# Nanobody designs against a Bacillaceae histidine kinase

Target, a histidine kinase from Bacillaceae (possibly a single domain): MEQRLEELREQLAPLCRSKAEEMALWGYDQVDPDLIWKVAAEDVRKKRTLKIHQVANAILSMKPNRLMDYLMKEMYRKK

Starting nanobody, numbered sequentially along the chain: QVQLVESGGGLVQAGASLRLSCAASGSIDSDGVLAMGWYRQAPGKQRELVAAIFSLGSGPNYADSVKGRFTISRDRAKNMVYLQMNSLKPEDTAVYYCNFLPREGGLFEQSWGQGTQVTVSS

The two are predicted to dock like this:
């Protein structure tokens, strides 16, 4: 799972950059492509099949409220 | 590299107020901080998140046990975060810690400060 996700990260890096620019246009300029990737990767880890179009769709459909949910989880994350 | 220094604790009676302060020094990029939080740890219990403030979104988040009594705020210019604690109860007795969620990495797991003791007597 993690090895496949890392392969996809490089392939989808341009899409993460584009999404981060989209978030900045909506006033979320603290969002960078790495955060976009981390959130998208969490969304697709629940699936057992990691096809590139599924990960791309997770990135494209991501909205600010999903980012906030992710950040809240990170504040509760244990060691 | 990052030092977190909590202050403002003390021994107070139930119903009193205290204001905690948190300073972060070292290599923290204040423009890259996504969230800040206050945590507390009572004897024999695990550290729990009490209040969080985000660089994104519509407002702070609080634990149910402190809603309406505690207020978190941030001074970006000074890289400071505060916790105003009103109507203190004996159940609020704990060591209070702050931490930051940077854009990269997680909370500063190995850089927790010493904390500041809050003791509320009945």
């Amino acid at each position: 799972m993690e090895q496949r996700l890392e392969e996809l990260r490089e392939q989808l890096a341009p899409l993460c950059r584009s999404k981060a620019e989209e978030m900045a246009l909506w006033g979320y300029d603290q969002v960078d492509p790495d955060l976009i990737w981390k959130v998208a990767a969490e969304d697709v880890r629940k699936k057992r099949t990691l096809k590139i179009h599924q990960v791309a769709n997770a990135i494209l459909s991501m909205k600010p409220n999903r980012l906030m949910d992710y950040l809240m989880k990170e504040m509760y994350r244990k060691k | 590299q990052v030092q977190l220094v909590e202050s403002g604790g003390g021994l107070v009676q139930a119903g009193a107020s205290l204001r905690l302060s948190c300073a972060a020094s070292g290599s923290i990029d204040s423009d890259g901080v996504l969230a800040m939080g206050w945590y507390r740890q009572a004897p024999g219990k695990q550290r729990e998140l009490v209040a969080a403030i985000f660089s994104l979104g519509s407002g702070p988040n609080y634990a149910d046990s402190v809603k309406g009594r505690f207020t978190i705020s941030r001074d970006r210019a000074k890289n400071m975060v505060y916790l105003q604690m009103n109507s203190l109860k004996p159940e609020d007795t704990a060591v209070y810690y702050c931490n930051f969620l940077p854009r990269e990495g997680g909370l500063f797991e190995q850089s927790w400060g010493q904390g500041t003791q809050v003791t509320v007597s009945s």

All structures and binding outcomes here were predicted by computer, not measured.

## L34S/R103Y

The first variant changed binder L34 in CDR1, which lay against target L71, and binder R103 in CDR3, which formed a salt bridge with target D32. In the prediction, L34S/R103Y appeared to compromise binding. The variant could not be placed reliably, and the starting design remained the incumbent. Giving up either the hydrophobic contact or the charge pair could have been responsible.

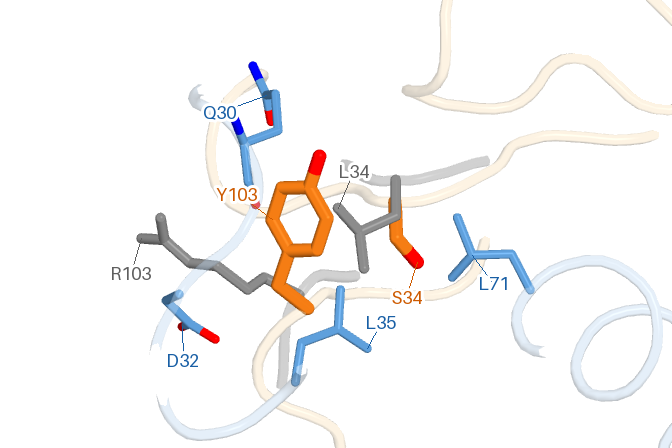
L34S/R103Y laid onto the earlier pose near target D32 and L71, with old side chains gray, new ones orange and target residues blue. The close-ups each come from a single predicted structure, whose polar contacts are dashed; the discussion ignores those that don't recur across predictions.

## F54V/G57T

In CDR2, binder F54 rested on target M68, L71, M72 and M75, while binder G57 grazed target Y28 and M68. Predicted binding with F54V/G57T worsened, and no dependable pose emerged. Valine may have been too small to cover that hydrophobic patch, though threonine's share was unknown.

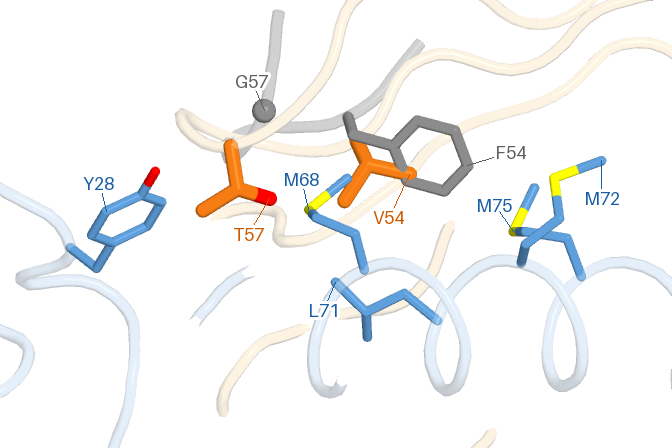
F54V/G57T laid onto the earlier pose, with target Y28, M68, L71, M72 and M75.

## A52G/G57T

This variant paired G57T with an edit to binder A52, a CDR2 residue that only brushed target M75. With A52G/G57T in place, the binder was predicted to underperform the incumbent. Its placement was again uncertain, and the faint original contacts offered little explanation.

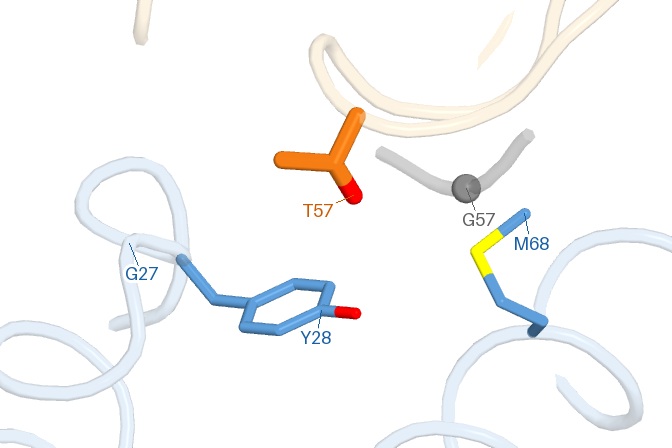
G57T laid onto the earlier pose, with target G27, Y28 and M68.

## L101V

Binder L101, in CDR3, sat against target E74 and M75. The affinity prediction for L101V was a decline from the incumbent, with no trustworthy pose. This single edit kept the hydrophobic character, which suggested that leucine's length or shape mattered.

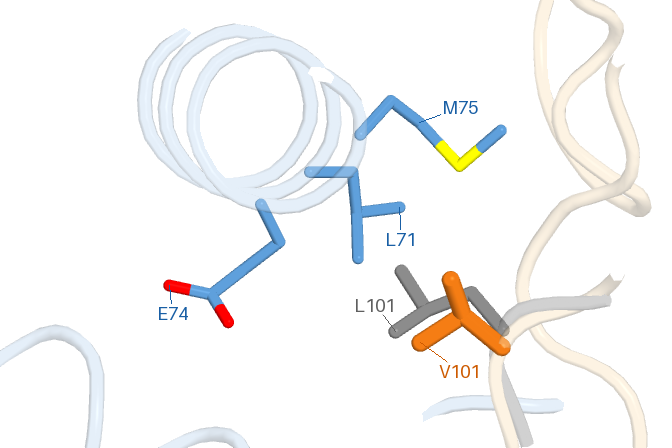
L101V laid onto the earlier pose, with target L71, E74 and M75.

## L56I/Q110D

Binder L56 in CDR2 touched target Q30, and binder Q110 in CDR3 had no consistent partner. After L56I/Q110D, the binder was predicted to hold the target more tightly, and the variant became the incumbent.

I56 kept that contact and added target V31, M68 and L71, while binder D110 remained unengaged. Broader hydrophobic contact was a plausible reason for the gain, although neither edit was tested alone.

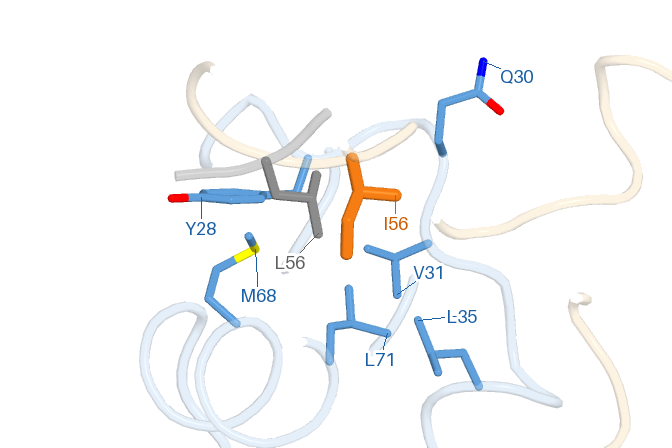
L56I beside target Q30, V31, M68 and L71.

## L101H

In the new incumbent, binder L101 leaned on target E74. The model estimated that L101H diminished binding. Histidine touched target L71 as well as E74, but a backbone hydrogen bond from binder R103 to target K38 disappeared. The polar ring may have shifted CDR3; like valine, it seemed a poorer fit than leucine.

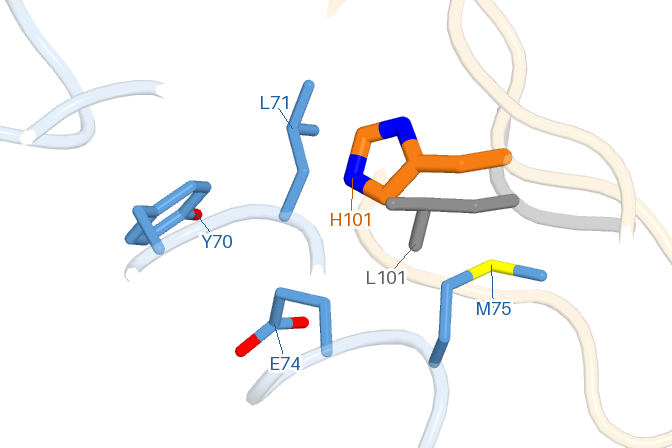
L101H beside target Y70, L71, E74 and M75.

## F54E/L107E

Binder F54 covered target M68, L71 and M72, and binder L107 in CDR3 lightly touched target E74 and R77. As modelled, F54E/L107E appeared to compromise binding severely, leaving no reliable pose. Burying a carboxylate against methionine and leucine is costly, which made F54E the likelier cause, though it was not isolated.

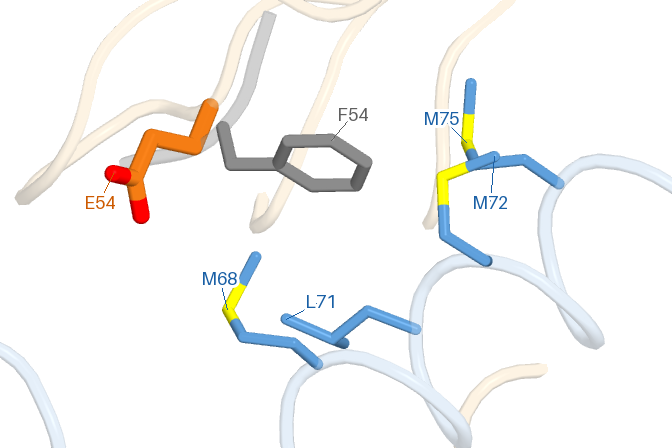
F54E laid onto the earlier pose, with target M68, L71, M72 and M75.

## R103M/G105R

In CDR3, binder R103 formed a salt bridge with target D32 and a backbone hydrogen bond with target K38, which binder G105 just reached. Predicted binding with R103M/G105R improved, and both edits were carried forward.

M103 kept the backbone bond and settled against target D32, D34 and L35, while binder R105 found no steady partner. Wider nonpolar contact may have outweighed the lost salt bridge, but a contribution from G105R could not be excluded.

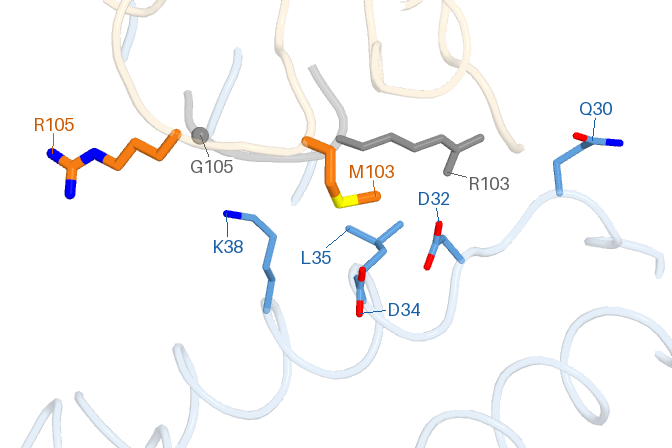
R103M/G105R beside target D32, D34, L35 and K38.

## S58G/P102Y/L107E/F108L

Binder S58 in CDR2 and P102 and L107 in CDR3 had no lasting target contacts, and binder F108 grazed target K78. With S58G/P102Y/L107E/F108L in place, the binder was predicted to outperform the incumbent and replaced it.

Binder E107 formed a salt bridge with target K38, and binder L108 met target Y70 and E74; G58 and Y102 stayed unengaged. Binder G106 gained a backbone hydrogen bond to target R9, and binder R47 and F54 reached target K79 and M75, respectively. In exchange, binder F100 and M103 lost backbone bonds to target K78 and K38, and binder L101 left target E74. CDR3 seemed to have found a better seat, though no single edit could be credited. The result also pointed further to F54E as the trouble in F54E/L107E.

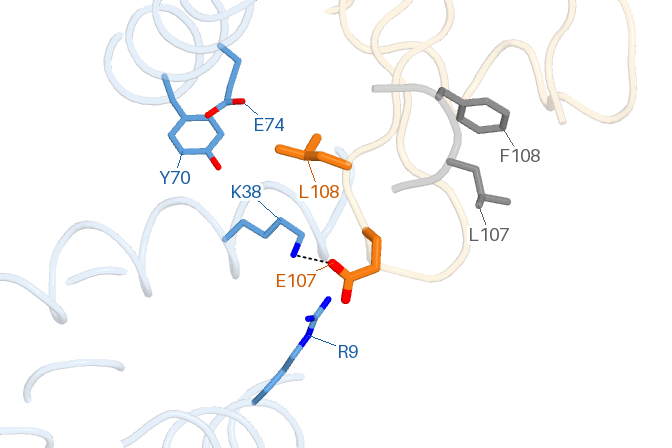
L107E and F108L with target R9, K38, Y70 and E74, the old binder laid onto the new pose.

## L34V/F54L/G57Y/L108G

Binder L34 touched target L35 and L71, and binder F54 spanned target M68, L71, M72 and M75. Binder G57 skimmed target M68, and binder L108 lay on target Y70 and E74. The affinity prediction for L34V/F54L/G57Y/L108G was a decline from the incumbent.

V34 lost target L35, L54 lost target M75, and G108 made no regular contact. The binder also gave up its salt bridge to target K38 and its backbone bond to target R9. Y57 lay against target Y28 and M68, and a backbone bond to target K78 returned, but these and other gains apparently did not offset three smaller side chains and a loosened CDR3.

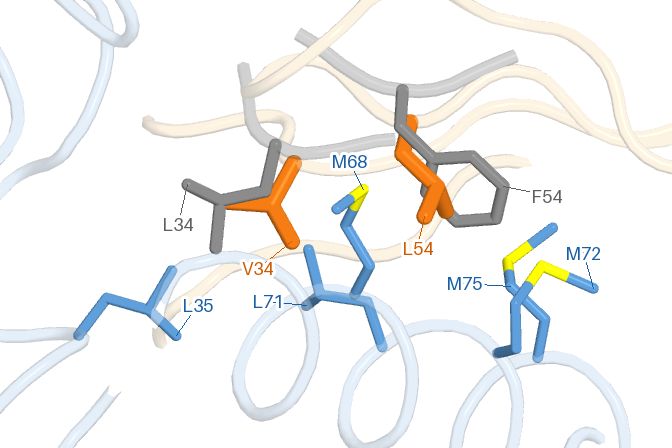
L34V and F54L beside target L35, M68, L71, M72 and M75.

## G57T/D110V

Binder G57 was in slight contact with target M68, and binder D110 by now formed a salt bridge with target K78. After G57T/D110V, the binder was predicted to hold the target far more loosely than the incumbent did.

T57 met target M68 and V110 met target R77, but the salt bridge was gone. Binder framework residue Y39 shifted to target Y76, losing its contacts with target M75 and K78 and its hydrogen bond to the M75 backbone, which binder N99 took over. Removing the acid may have unseated this edge of the interface. However, all three variants containing G57T had fared worse, so threonine was also suspect.

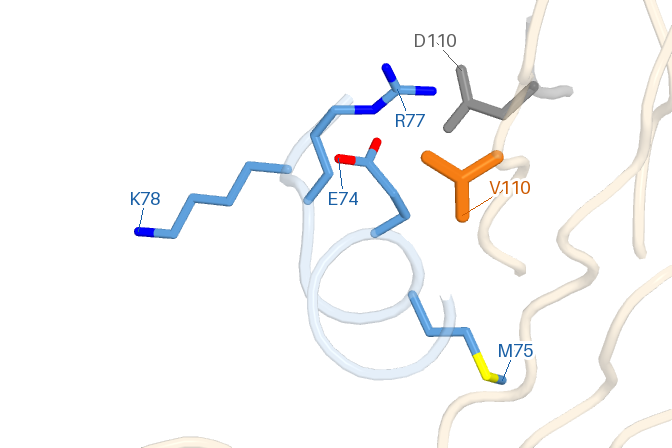
D110V beside target E74, M75, R77 and K78.

## G57D

This variant changed only binder G57, at the fringe of target M68. The model estimated that G57D left binding about the same, and the incumbent stayed. Aspartate made fuller contact with target M68 to no evident benefit. Glycine was therefore not essential here in the predictions.

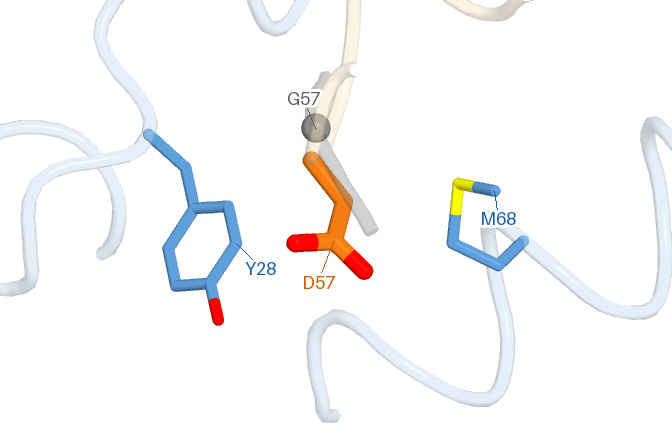
G57D beside target Y28 and M68.

## F54L/S55A/I56M/M103R

Binder F54 covered target M68, L71, M72 and M75, and binder S55 brushed target Q30. Binder I56 touched target V31, L67, M68 and L71, and binder M103 touched target D32, D34 and L35. In the prediction, F54L/S55A/I56M/M103R appeared roughly neutral and was not kept.

M56 extended to target Y28 and P64, R103 restored the salt bridge with target D32, and A55 changed little. Meanwhile L54 lost target M75, and the binder's contacts with target R9, L35 and Y70 weakened or vanished. Gains and losses may have cancelled. Leucine at binder position 54 was tolerable in this combination.

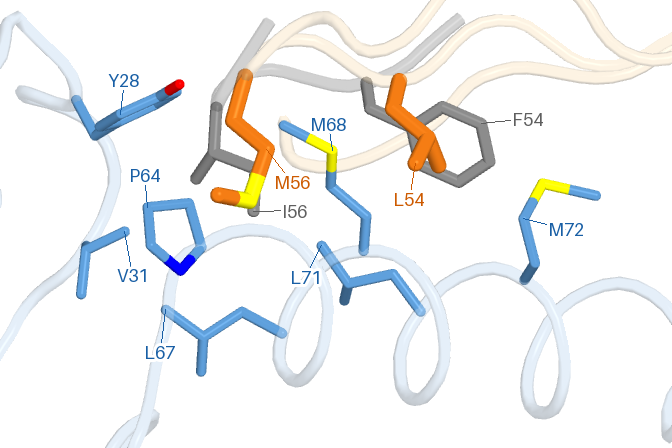
F54L and I56M beside target Y28, V31, P64, L67, M68, L71 and M72.

## I56Y

Binder I56 lay among target V31, L67, M68 and L71. Predicted binding with I56Y improved, making this variant the incumbent.

Tyrosine contacted target Y28, V31, L35 and L71 and formed hydrogen bonds to the backbone of target Q30 and D32. Here the gain belonged to a single edit. The likely reason was that the site offered both a hydrophobic surface for the ring and exposed loop backbone for the hydroxyl, which an aliphatic side chain could not use.

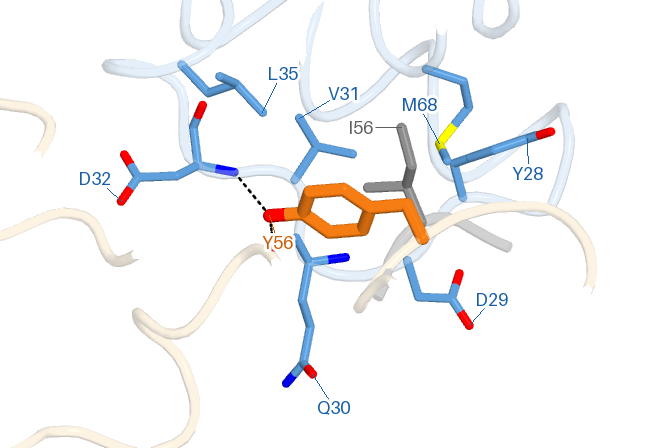
I56Y beside target Y28, Q30, V31, D32 and L35.

## A35W/G37N/G57M/N99G

In CDR1, binder A35 sat against target M75 and binder G37 grazed it. Binder G57 skimmed target Y28 and M68, and binder N99 in CDR3 touched target K78. With A35W/G37N/G57M/N99G in place, the binder was predicted to fall far below the incumbent, and no credible pose was found. Larger side chains at binder positions 35 and 37 may have crowded target M75, but the four edits could not be separated.

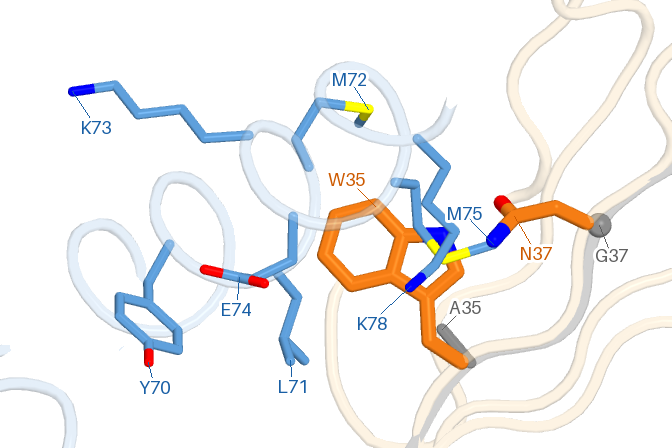
A35W and G37N laid onto the earlier pose, with target L71, M72, E74, M75 and K78.

## G57R/N99D

Binder G57 lay at the edge of target Y28 and M68, and binder N99 rested on target K78. The affinity prediction for G57R/N99D was a decline from the incumbent.

R57 touched target G27 and Y28 and formed a hydrogen bond to the backbone of target W26. Its neighbor, binder Y56, gained target M68 but lost its bond to target D32. D99 only brushed target M75 and K78, forming no salt bridge. Either the disturbed tyrosine or the weaker contact at position 99 could have explained the loss.

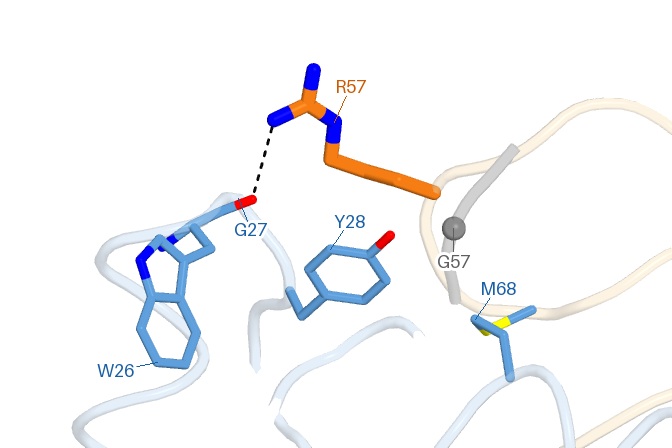
G57R beside target W26, G27, Y28 and M68.

## D31L

Binder D31, in CDR1, made only glancing contact with target Q30. After D31L, the binder was predicted to hold the target about as tightly as the incumbent, which stayed. Leucine found no persistent partner, consistent with a position outside the main interface.

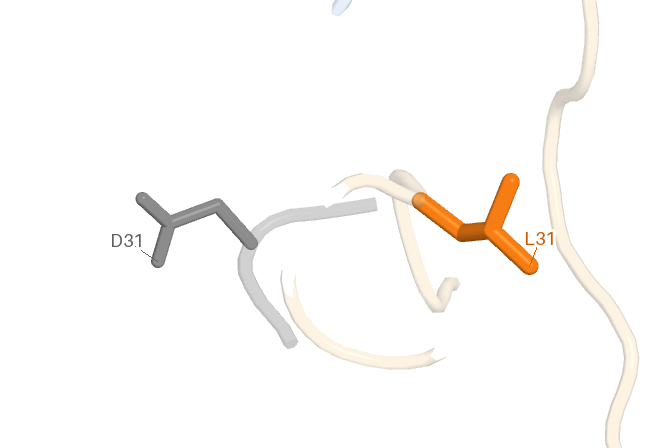
D31L with the old binder laid onto the new pose and no target residue close enough to draw.

## The final design and what the predictions favored

The best design was the I56Y variant, which differed from the start by L56Y/S58G/P102Y/R103M/G105R/L107E/F108L/Q110D. It was predicted to bind far better than the starting nanobody, with a confidently modelled interface.

Final sequence: QVQLVESGGGLVQAGASLRLSCAASGSIDSDGVLAMGWYRQAPGKQRELVAAIFSYGGGPNYADSVKGRFTISRDRAKNMVYLQMNSLKPEDTAVYYCNFLYMERGELEDSWGQGTQVTVSS

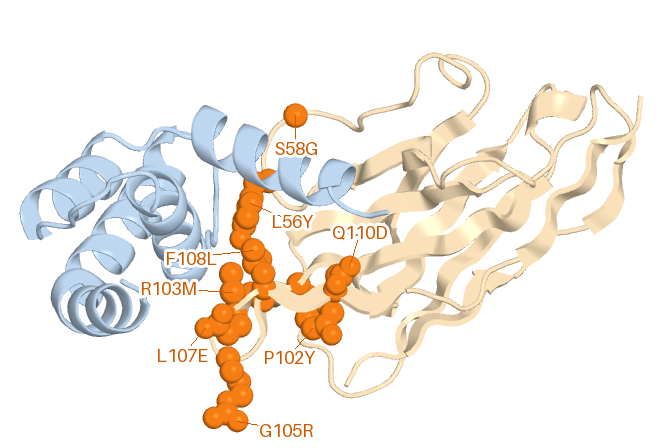
The whole final complex, with the target pale blue, the binder pale orange and side chains that differ from the start as orange spheres.

The predictions favored hydrophobic cover for target M68, L71, M72 and M75. Binder F54 spanned all four, supported by binder L34, A35, L49 and L101, while binder Y39 bonded to the target M75 backbone. The clearest single gain was tyrosine at binder position 56, combining ring contacts with hydrogen bonds to the backbone of target Q30 and D32.

Around that core, the favored design placed acids opposite target bases: binder E107 with target R9 and K38, despite the nearby target E6, and binder D110 with target K78. Nonpolar binder M103 and L108 covered target L35 and Y70, respectively. All four arrived in combined edits, so their individual worth was less certain.

The predictions disfavored valine or histidine at binder position 101. With less certainty, they also argued against a charged or much smaller residue at binder position 54, a smaller one at 34 or 108, bulk at 35 and 37, and replacing N99 or D110. No variant that changed binder position 57 or 31 improved predicted binding.